# Reading a minibinder interface on 7-carboxy-7-deazaguanine synthase

A phenylalanine offers its aromatic ring from a loop near the N terminus of our target, 7-carboxy-7-deazaguanine synthase from Haemophilus influenzae. It marks one end of the site covered by a 76-residue minibinder.

Target: MLMEKYHDFEPNFNIVEIFESLQGEGFNTGMPSVFVRFGKCNLDCPWCDTPYNNFKRWSVSQILEKVRSFSSKNIIITGGEPTIVPKIEYLLEQFKSDGYFLAIETNGLKAIPAQIDYIATSPKSLYAHKYEKRCIPFANEVRIVMDSNMPSFCELIEQKIKAKNYYLSPCEIDGKMNLLETITLLGQLNQRSNKPKWQLSLQTHKLIGIE

Starting binder: SAEEVERLDEELEQAIAQLDSADREQNAVIAEARRNGASPEARQQIQDLSDELQRRLARIHTLESQLDAALRRLAQ

Predicted starting complex, target first:
């Protein structure tokens, strides 16, 4: 019997937003998906009154209702870092019970829940020392944002994270996209013998003006 | 400094481990309550652990911000 207090035992989640759009990056670019974006910060005080807290606590029932309102059966788990969200496996199991395909966007430093079907990892070069120590051993795709000091970081990630596809994404530095620098690095990486080939990833959702 | 980064790395790893431990503890209490009914003590423990999980998440984000800043300073 479901008592009115069963929700007291089910987890709630800090959710920034849930919306349907197209995957704009990587191998699955253009695939309709439901994005579930977890909050980046859970404040340790309920008295914290920050105007920049743009997440709310959602029940599992509220999340499921929202996700079911969309047509796509592909869910992208994203946000701050989904792999540290307590009890995320409970929610993921509900999604799997409803027949959803689950992709995750993660920094790759922590283990991936078993319910995930597709792993997209975006290692951060600022944290290179952490990947040297420990990270996930493989992913479906790697996406690295092109910032400074890239060649050695790309080589580190190739060694630490085996992936089917490796991407570099240009980014805006001082008002300019570093596309030429990104293309140059792609050329350098792809000249190497017996090494993975890297590809350009554009944020196509920004090019066509969608979320 | 490199020493600051190492300290913050260790604190962050410990904070994540403490979060995971509290999460597992709460899962166990919830599972017991579902099997045998929730006593007032179990309900209070579940709530206390929920509050603890929120505190530990906030600490993790604080440590991440501090580590990010320390790494940026070291890179300069």
């Amino acid at each position: 019997m479901l008592m009115e207090k069963y929700h007291d035992f089910e987890p709630n989640f800090n959710i920034v937003e849930i919306f349907e759009s197209l995957q704009g990056e990587g191998f699955n670019t253009g695939m309709p998906s439901v994005f579930v974006r977890f909050g980046k910060c859970n404040l340790d005080c309920p008295w914290c009154d920050t105007p920049y807290n743009n997440f709310k606590r959602w029940s599992v029932s509220q999340i499921l209702e929202k996700v079911r309102s969309f047509s796509s059966k592909n869910i992208i788990i994203t946000g701050g870092e989904p792999t540290i969200v307590p009890k995320i496996e409970y929610l993921l199991e509900q999604f799997k019970s409803d027949g959803y395909f689950l992709a995750i966007e993660t920094n790759g430093l922590k283990a991936i829940p078993a319910q995930i079907d597709y792993i997209a990892t975006s290692p951060k070069s600022l944290y290179a020392h952490k990947y040297e120590k420990r990270c996930i051993p493989f992913a479906n795709e790697v996406r690295i944002v092109m910032d400074s000091n890239m060649p050695s970081f790309c080589e580190l990630i190739e060694q630490k994270i085996k992936a089917k596809n490796y991407y570099l994404s240009p980014c805006e530095i001082d008002g300019k996209m570093n596309l030429l620098e990104t293309i140059t690095l792609l050329g350098q990486l792809n000249q190497r013998s017996n090494k993975p080939k890297w590809q350009l990833s554009l944020q196509t959702h920004k090019l066509i003006g969608i979320e | 400094s490199a020493e600051e980064v190492e300290r913050l790395d260790e604190e962050l790893e410990q904070a994540i481990a403490q979060l995971d431990s509290a999460d597992r503890e709460q899962n166990a209490v919830i599972a017991e309550a579902r099997r045998n009914g929730a006593s007032p003590e179990a309900r209070q423990q579940i709530q206390d652990l929920s509050d603890e999980l929120q505190r530990r998440l906030a600490r993790i984000h604080t440590l991440e911000s501090q580590l990010d800043a320390a790494l940026r300073r070291l890179a300069q």

Every structure and every change in binding here comes from computation, with nothing measured at the bench.

At the outset, binder I30, A33, A38 and I46 gather around that ring, target F9, near the turn between the binder's two helices. Midway along, binder L19, D23, L53 and L57 cover target P86, while binder D23, Q26 and N27 make polar contacts with target K87. At the far end, binder L71 rests against target L126, Y127 and H129.

## Round 1: D23G and H61F

Q: What happens when binder D23 loses its side chain and H61 becomes phenylalanine?

A: Computed binding goes down sharply, and the starting sequence remains the working design. Glycine cannot reproduce the aspartate's salt bridge to target K87 or its packing against P86. The binder adopts a different pose, with G23 grazing target L202 and position 61 leaving target K40 and C41 for L186 and G187. Losing the charge pair may release an anchor, but either mutation could be responsible.

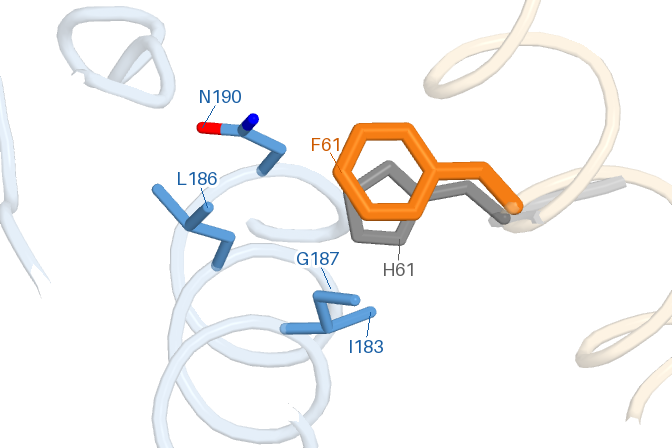
H61F near target I183, L186, G187 and N190, with the old binder laid onto the new pose, the old side chain gray, the new one orange and target residues blue. Each close-up shows one of several predicted models, with close polar atoms joined by dashes; the text counts only contacts that most of the models share.

## Round 2: L57M and A58G

Q: How does the binder fare with methionine at 57 and glycine at 58, both in its second helix?

A: It ranks about the same, so neither mutation is kept. The flexible methionine holds leucine's contact with target P86 and also reaches C41. Glycine, like alanine before it, only skims target N42 and L43. Elsewhere, gains such as a salt bridge from binder D9 to target K133 may be offset by losses, including binder L67 against target Y127.

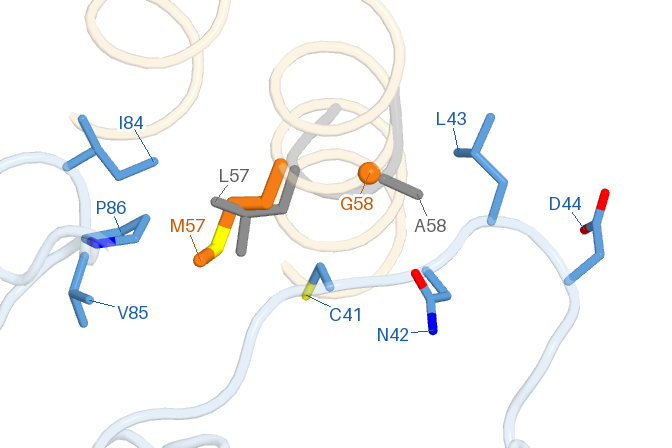
L57M and A58G beside target C41, N42, L43, I84 and P86.

## Round 3: I30L and A33Y

Q: What about leucine at binder position 30 and tyrosine at 33, both facing target F9?

A: This is a far poorer predicted binder, and it is set aside. Both residues still meet target F9, and the leucine adds target Y6 and W47. However, the pose shifts, taking binder I46 off target F9 and binder L53 off target P86. Perhaps the cluster around the ring cannot accommodate the added bulk or altered branching without moving.

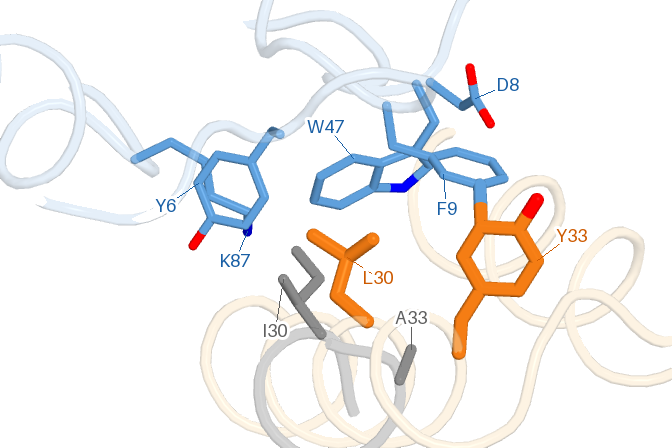
I30L and A33Y with target Y6, D8, F9, W47 and K87.

## Round 4: A38Y and A58S

Q: Suppose A38 in the binder's loop becomes tyrosine and A58 becomes serine. What follows?

A: The predicted effect is negative, and both alanines stay. Tyrosine lies against target F9 as alanine does, while serine merely brushes target N42. The binder shifts, losing its L53 contact with target P86 and its D9 hydrogen bond to target H129. Crowding at the turn is a possible cause, though the serine's share is unknown.

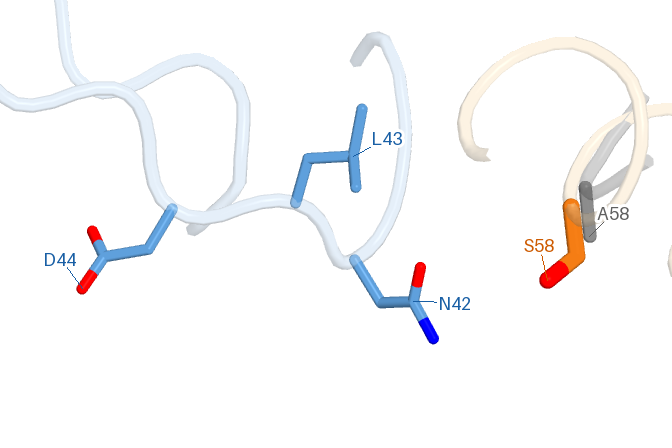
A58S next to target N42, L43 and D44.

## Round 5: R55Y and D68F

Q: What if two charged residues of the binder's second helix, R55 and D68, become aromatic?

A: Computed binding hardly moves, and the working design is unchanged. Phenylalanine trades the aspartate's hydrogen bond to target Y127 for packing against L126 and Y127, possibly an even exchange. Binder R55 has no lasting partner, and its replacement only just reaches target L43 and W47 in a shifted pose.

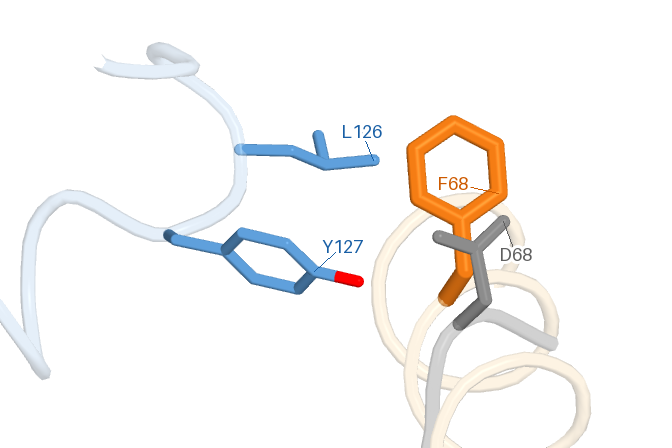
D68F alongside target L126 and Y127.

## Round 6: L57M and D68E

Q: What does methionine at binder position 57 do when paired with glutamate at 68?

A: The pair ranks slightly higher and enters the working design. Methionine extends the contact with target P86 to neighbouring I84, a nonpolar surface suited to its pliable chain. Glutamate gives up the hydrogen bond to target Y127 and scarcely contacts that region. The extra packing may help, but L57M brings no gain alongside A58G in round 2, so it cannot take sole credit.

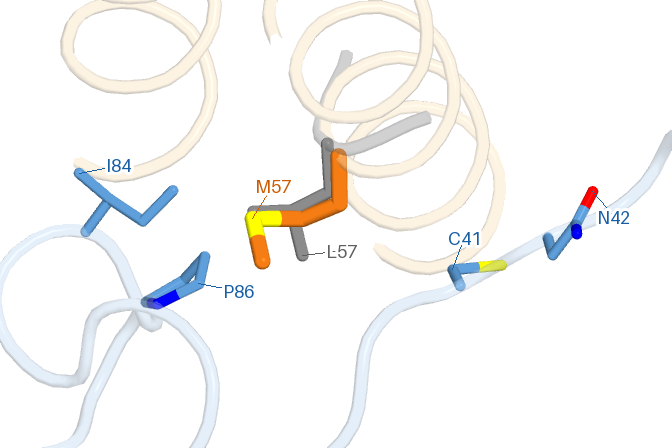
L57M among target C41, N42, I84 and P86.

## Round 7: R34N and R55I

Q: What comes of replacing binder arginines 34 and 55 with asparagine and isoleucine?

A: The predicted effect is neutral, and both arginines remain. Where binder R34 skims target Y6 and F9, asparagine hydrogen bonds to the backbone of target K5. Position 55 gains only a glancing contact with target L43. Salt bridges rearrange elsewhere and binder M57 leaves target I84, so gains and losses may cancel.

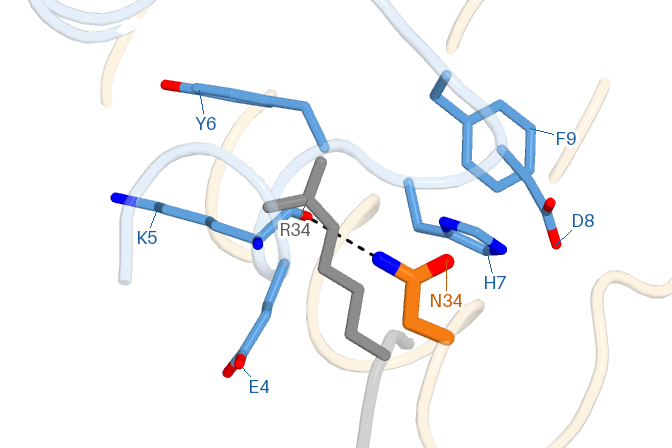
R34N by the target segment from E4 to F9.

## Round 8: D23S and R34K

Q: How do serine at binder position 23 and lysine at 34 compare with the working design?

A: They rank far lower and are dropped. Serine makes a backbone hydrogen bond with target K87, but the aspartate's salt bridge and its packing against target P86 are gone. Lysine settles against target H7, and binder A33 loses target F9. Together with round 1, this suggests that the carboxylate at 23 matters, although neither round changes it alone.

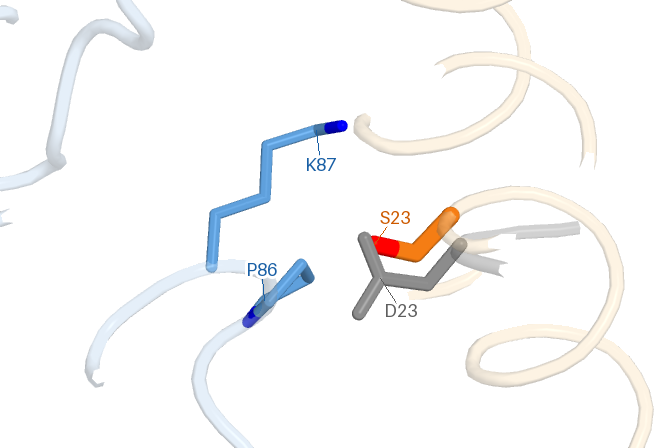
D23S with target P86 and K87.

## Round 9: D20F and A22V

Q: What is the effect of phenylalanine for D20 and valine for A22 in the binder's first helix?

A: Computed binding goes up, and both mutations are carried forward. Position 20 exchanges a salt bridge with target K110 for packing against target I84. Binder I16 also meets I84 as binder M57 leaves it, and binder E13 takes over the pairing with K110. Covering a hydrophobic side chain while the lysine keeps a partner plausibly explains the gain. Position 22 has no stable target contact before or after, though an indirect role is possible.

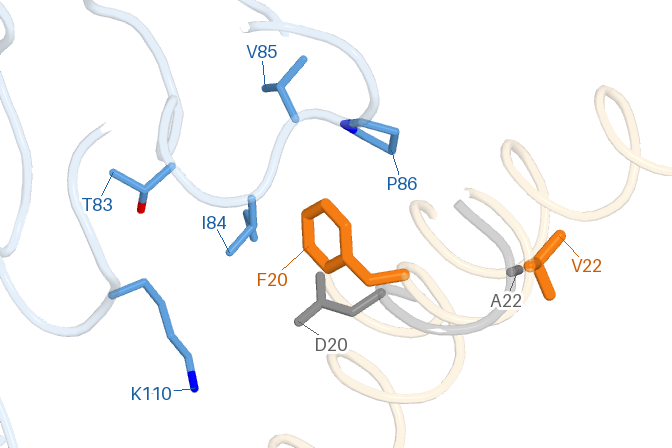
D20F and A22V with target T83, I84, V85, P86 and K110.

## Round 10: A2E, S21A, N27D and S50D

Q: Where does the binder land with acids at 2, 27 and 50, plus alanine at 21?

A: It ranks about level with the working design, which stays as it is. Binder D27 turns a hydrogen bond with target K87 into a salt bridge, and previously unengaged position 50 pairs with target R57. Binder positions 2 and 21 remain off the interface. Exposed charge pairs often barely repay the cost of shedding water, which may apply here.

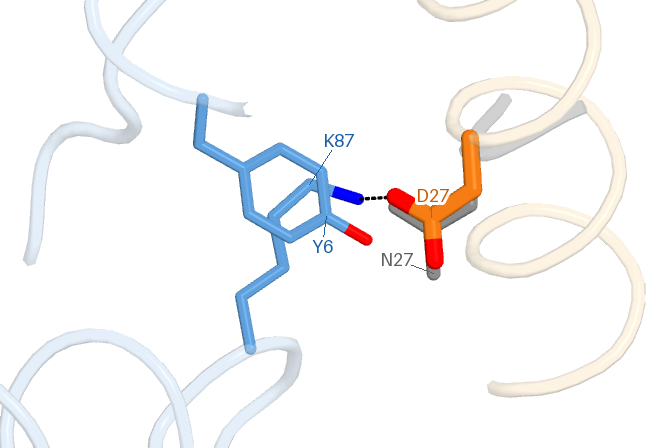
N27D near target Y6 and K87.

## Round 11: F20A, R34M, A58G and T62S

Q: What happens when binder positions 20, 58 and 62 all shrink and R34 becomes methionine?

A: The result is a much poorer predicted binder and is not kept. Alanine cannot reach target I84 as the ring does. Glycine loses the packing of binder A58 against target C41 and L43, along with a backbone hydrogen bond to C41, and serine loses a faint contact with target N42. Methionine spreads from target Y6 to K5 and F9, and the pose shifts. Lost packing is a likely cause, but we cannot apportion it among four mutations.

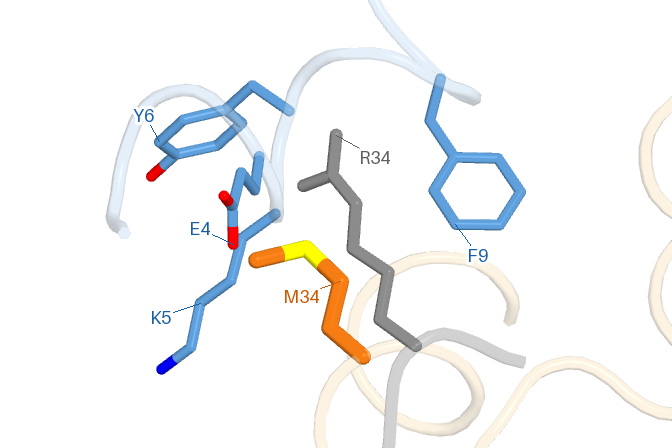
R34M beside target E4, K5, Y6 and F9.

## Round 12: F20A and R59Y

Q: And if binder F20A comes with only a tyrosine at 59?

A: The predicted effect is strongly negative, so the working design stands. Neither arginine nor tyrosine at 59 holds a target contact, whereas trimming F20 removes its packing against target I84. Binder R34 also slips off target Y6. The missing ring is the likeliest explanation, though R59Y could act indirectly.

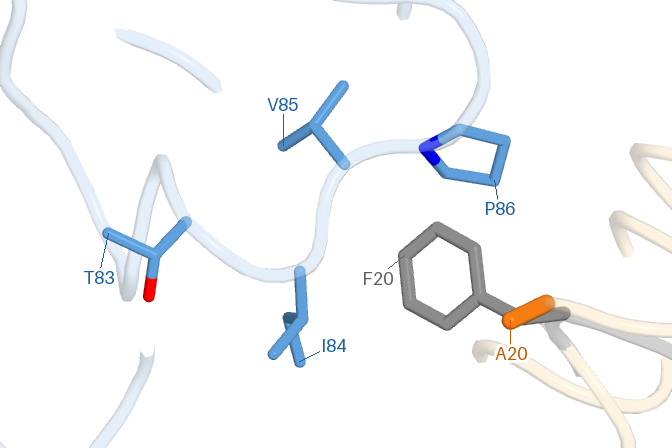
F20A opposite target T83, I84, V85 and P86.

## Round 13: S21A, N27D, R34V and S50D

Q: What do alanine at 21 and aspartates at 27 and 50 do when the binder also takes valine at 34?

A: They make a slightly better predicted binder, and all four join the working design. In place of asparagine's hydrogen bond to target K87, binder D27 forms salt bridges with target K5 and K87, and both packs against and hydrogen bonds to target Y6. Valine lies against target H7, where arginine lay against Y6. Binder D50 again pairs with target R57, and A21 stays out of contact. Round 10 differs only in having A2E and lacking R34V, so valine may help the target's N-terminal segment settle around D27.

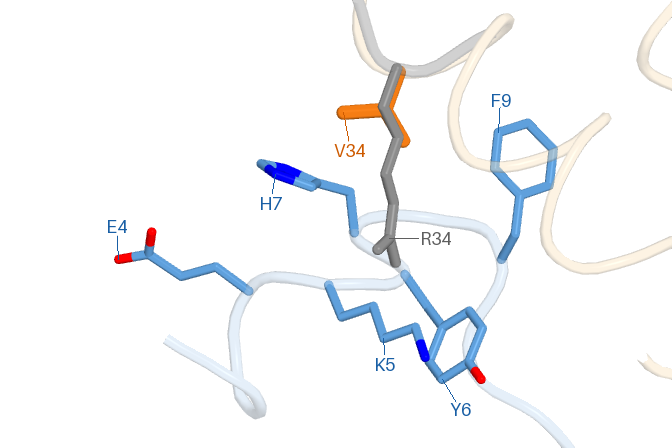
R34V with target E4, K5, Y6, H7 and F9.

## Round 14: T62W and R72F

Q: How does the binder respond to tryptophan at 62 and phenylalanine at 72 in its second helix?

A: Computed binding is essentially unchanged, and neither is adopted. Tryptophan rests against target W47, which threonine hardly reaches, while phenylalanine meets target L126 just as arginine does. Binder E13 loses its salt bridge to target K130, and binder D9 its packing against target H129, perhaps offsetting the new aromatic contact.

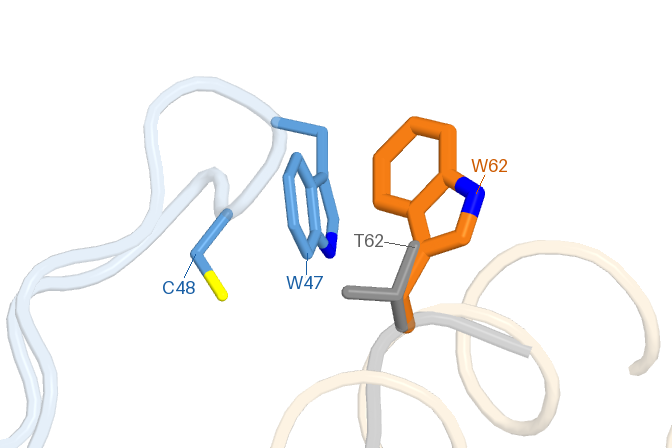
T62W next to target W47 and C48.

## Round 15: A2E, F20A, D27V and Q54E

Q: What results from glutamates at binder positions 2 and 54, alanine at 20 and valine at 27?

A: The variant ranks lower and is discarded. Position 20 again loses target I84. Valine touches target Y6 and K87 but cannot make the aspartate's polar bonds. Binder E54 gives up glutamine's hydrogen bond to target N14 for one to the backbone of target N42, and pairs with target R57 as binder D50 lets go of it. Position 2 remains out of contact. The decline fits the other F20A rounds, although the remaining mutations may influence its size.

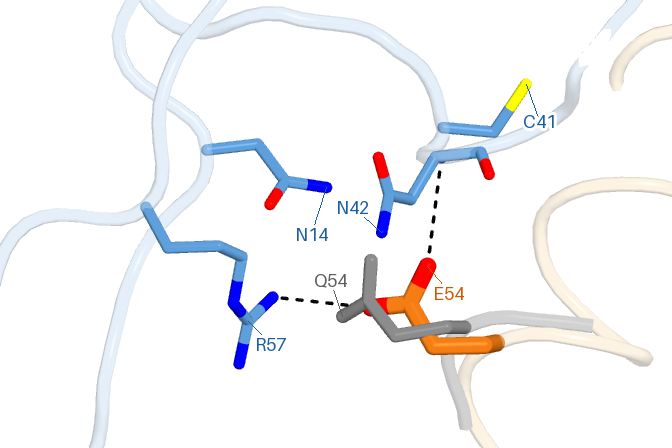
Q54E among target N14, C41, N42 and R57.

## The resulting design

The best design overall comes from round 13 and is a far better predicted binder than the start. It carries D20F, S21A, A22V, N27D, R34V, S50D, L57M and D68E.

Final binder: SAEEVERLDEELEQAIAQLFAVDREQDAVIAEAVRNGASPEARQQIQDLDDELQRRMARIHTLESQLEAALRRLAQ

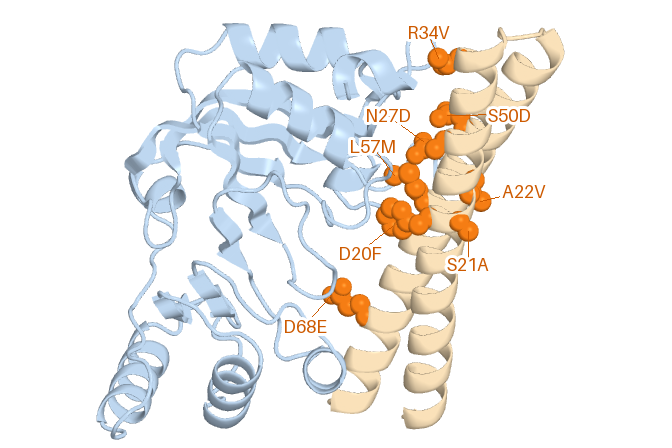
The whole final complex, with the target pale blue, the binder pale orange and side chains that differ from the start as orange spheres.

## What does this target want from a binder?

The predictions favor nonpolar cover over target I84 and P86, supplied by binder I16, L19, M57 and especially an aromatic ring at 20. They also favor acids facing the nearby lysines, above all binder D23 against target K87. Binder D9 and E13 pair with target K130, and E13 with K110 as well. Aspartates at binder 27 and 50 suit target K87 and R57, but accompany a slight gain only in the combination that includes V34.

At one end, the favored design surrounds target F9 with binder I30, A33, A38 and I46, keeping 33 and 38 small. At the other, binder leucines 67 and 71 lie against target Y127. Between them, binder A58 fits against target C41 and L43.

Because mutations always come in groups here, the cautions are inferences: avoid alanine at 20, loss of the acid at 23, and tyrosine at 33 or 38. Added aromatics at binder 55, 62, 68 and 72 bring no predicted benefit in the pairs tried, even where they make new contacts.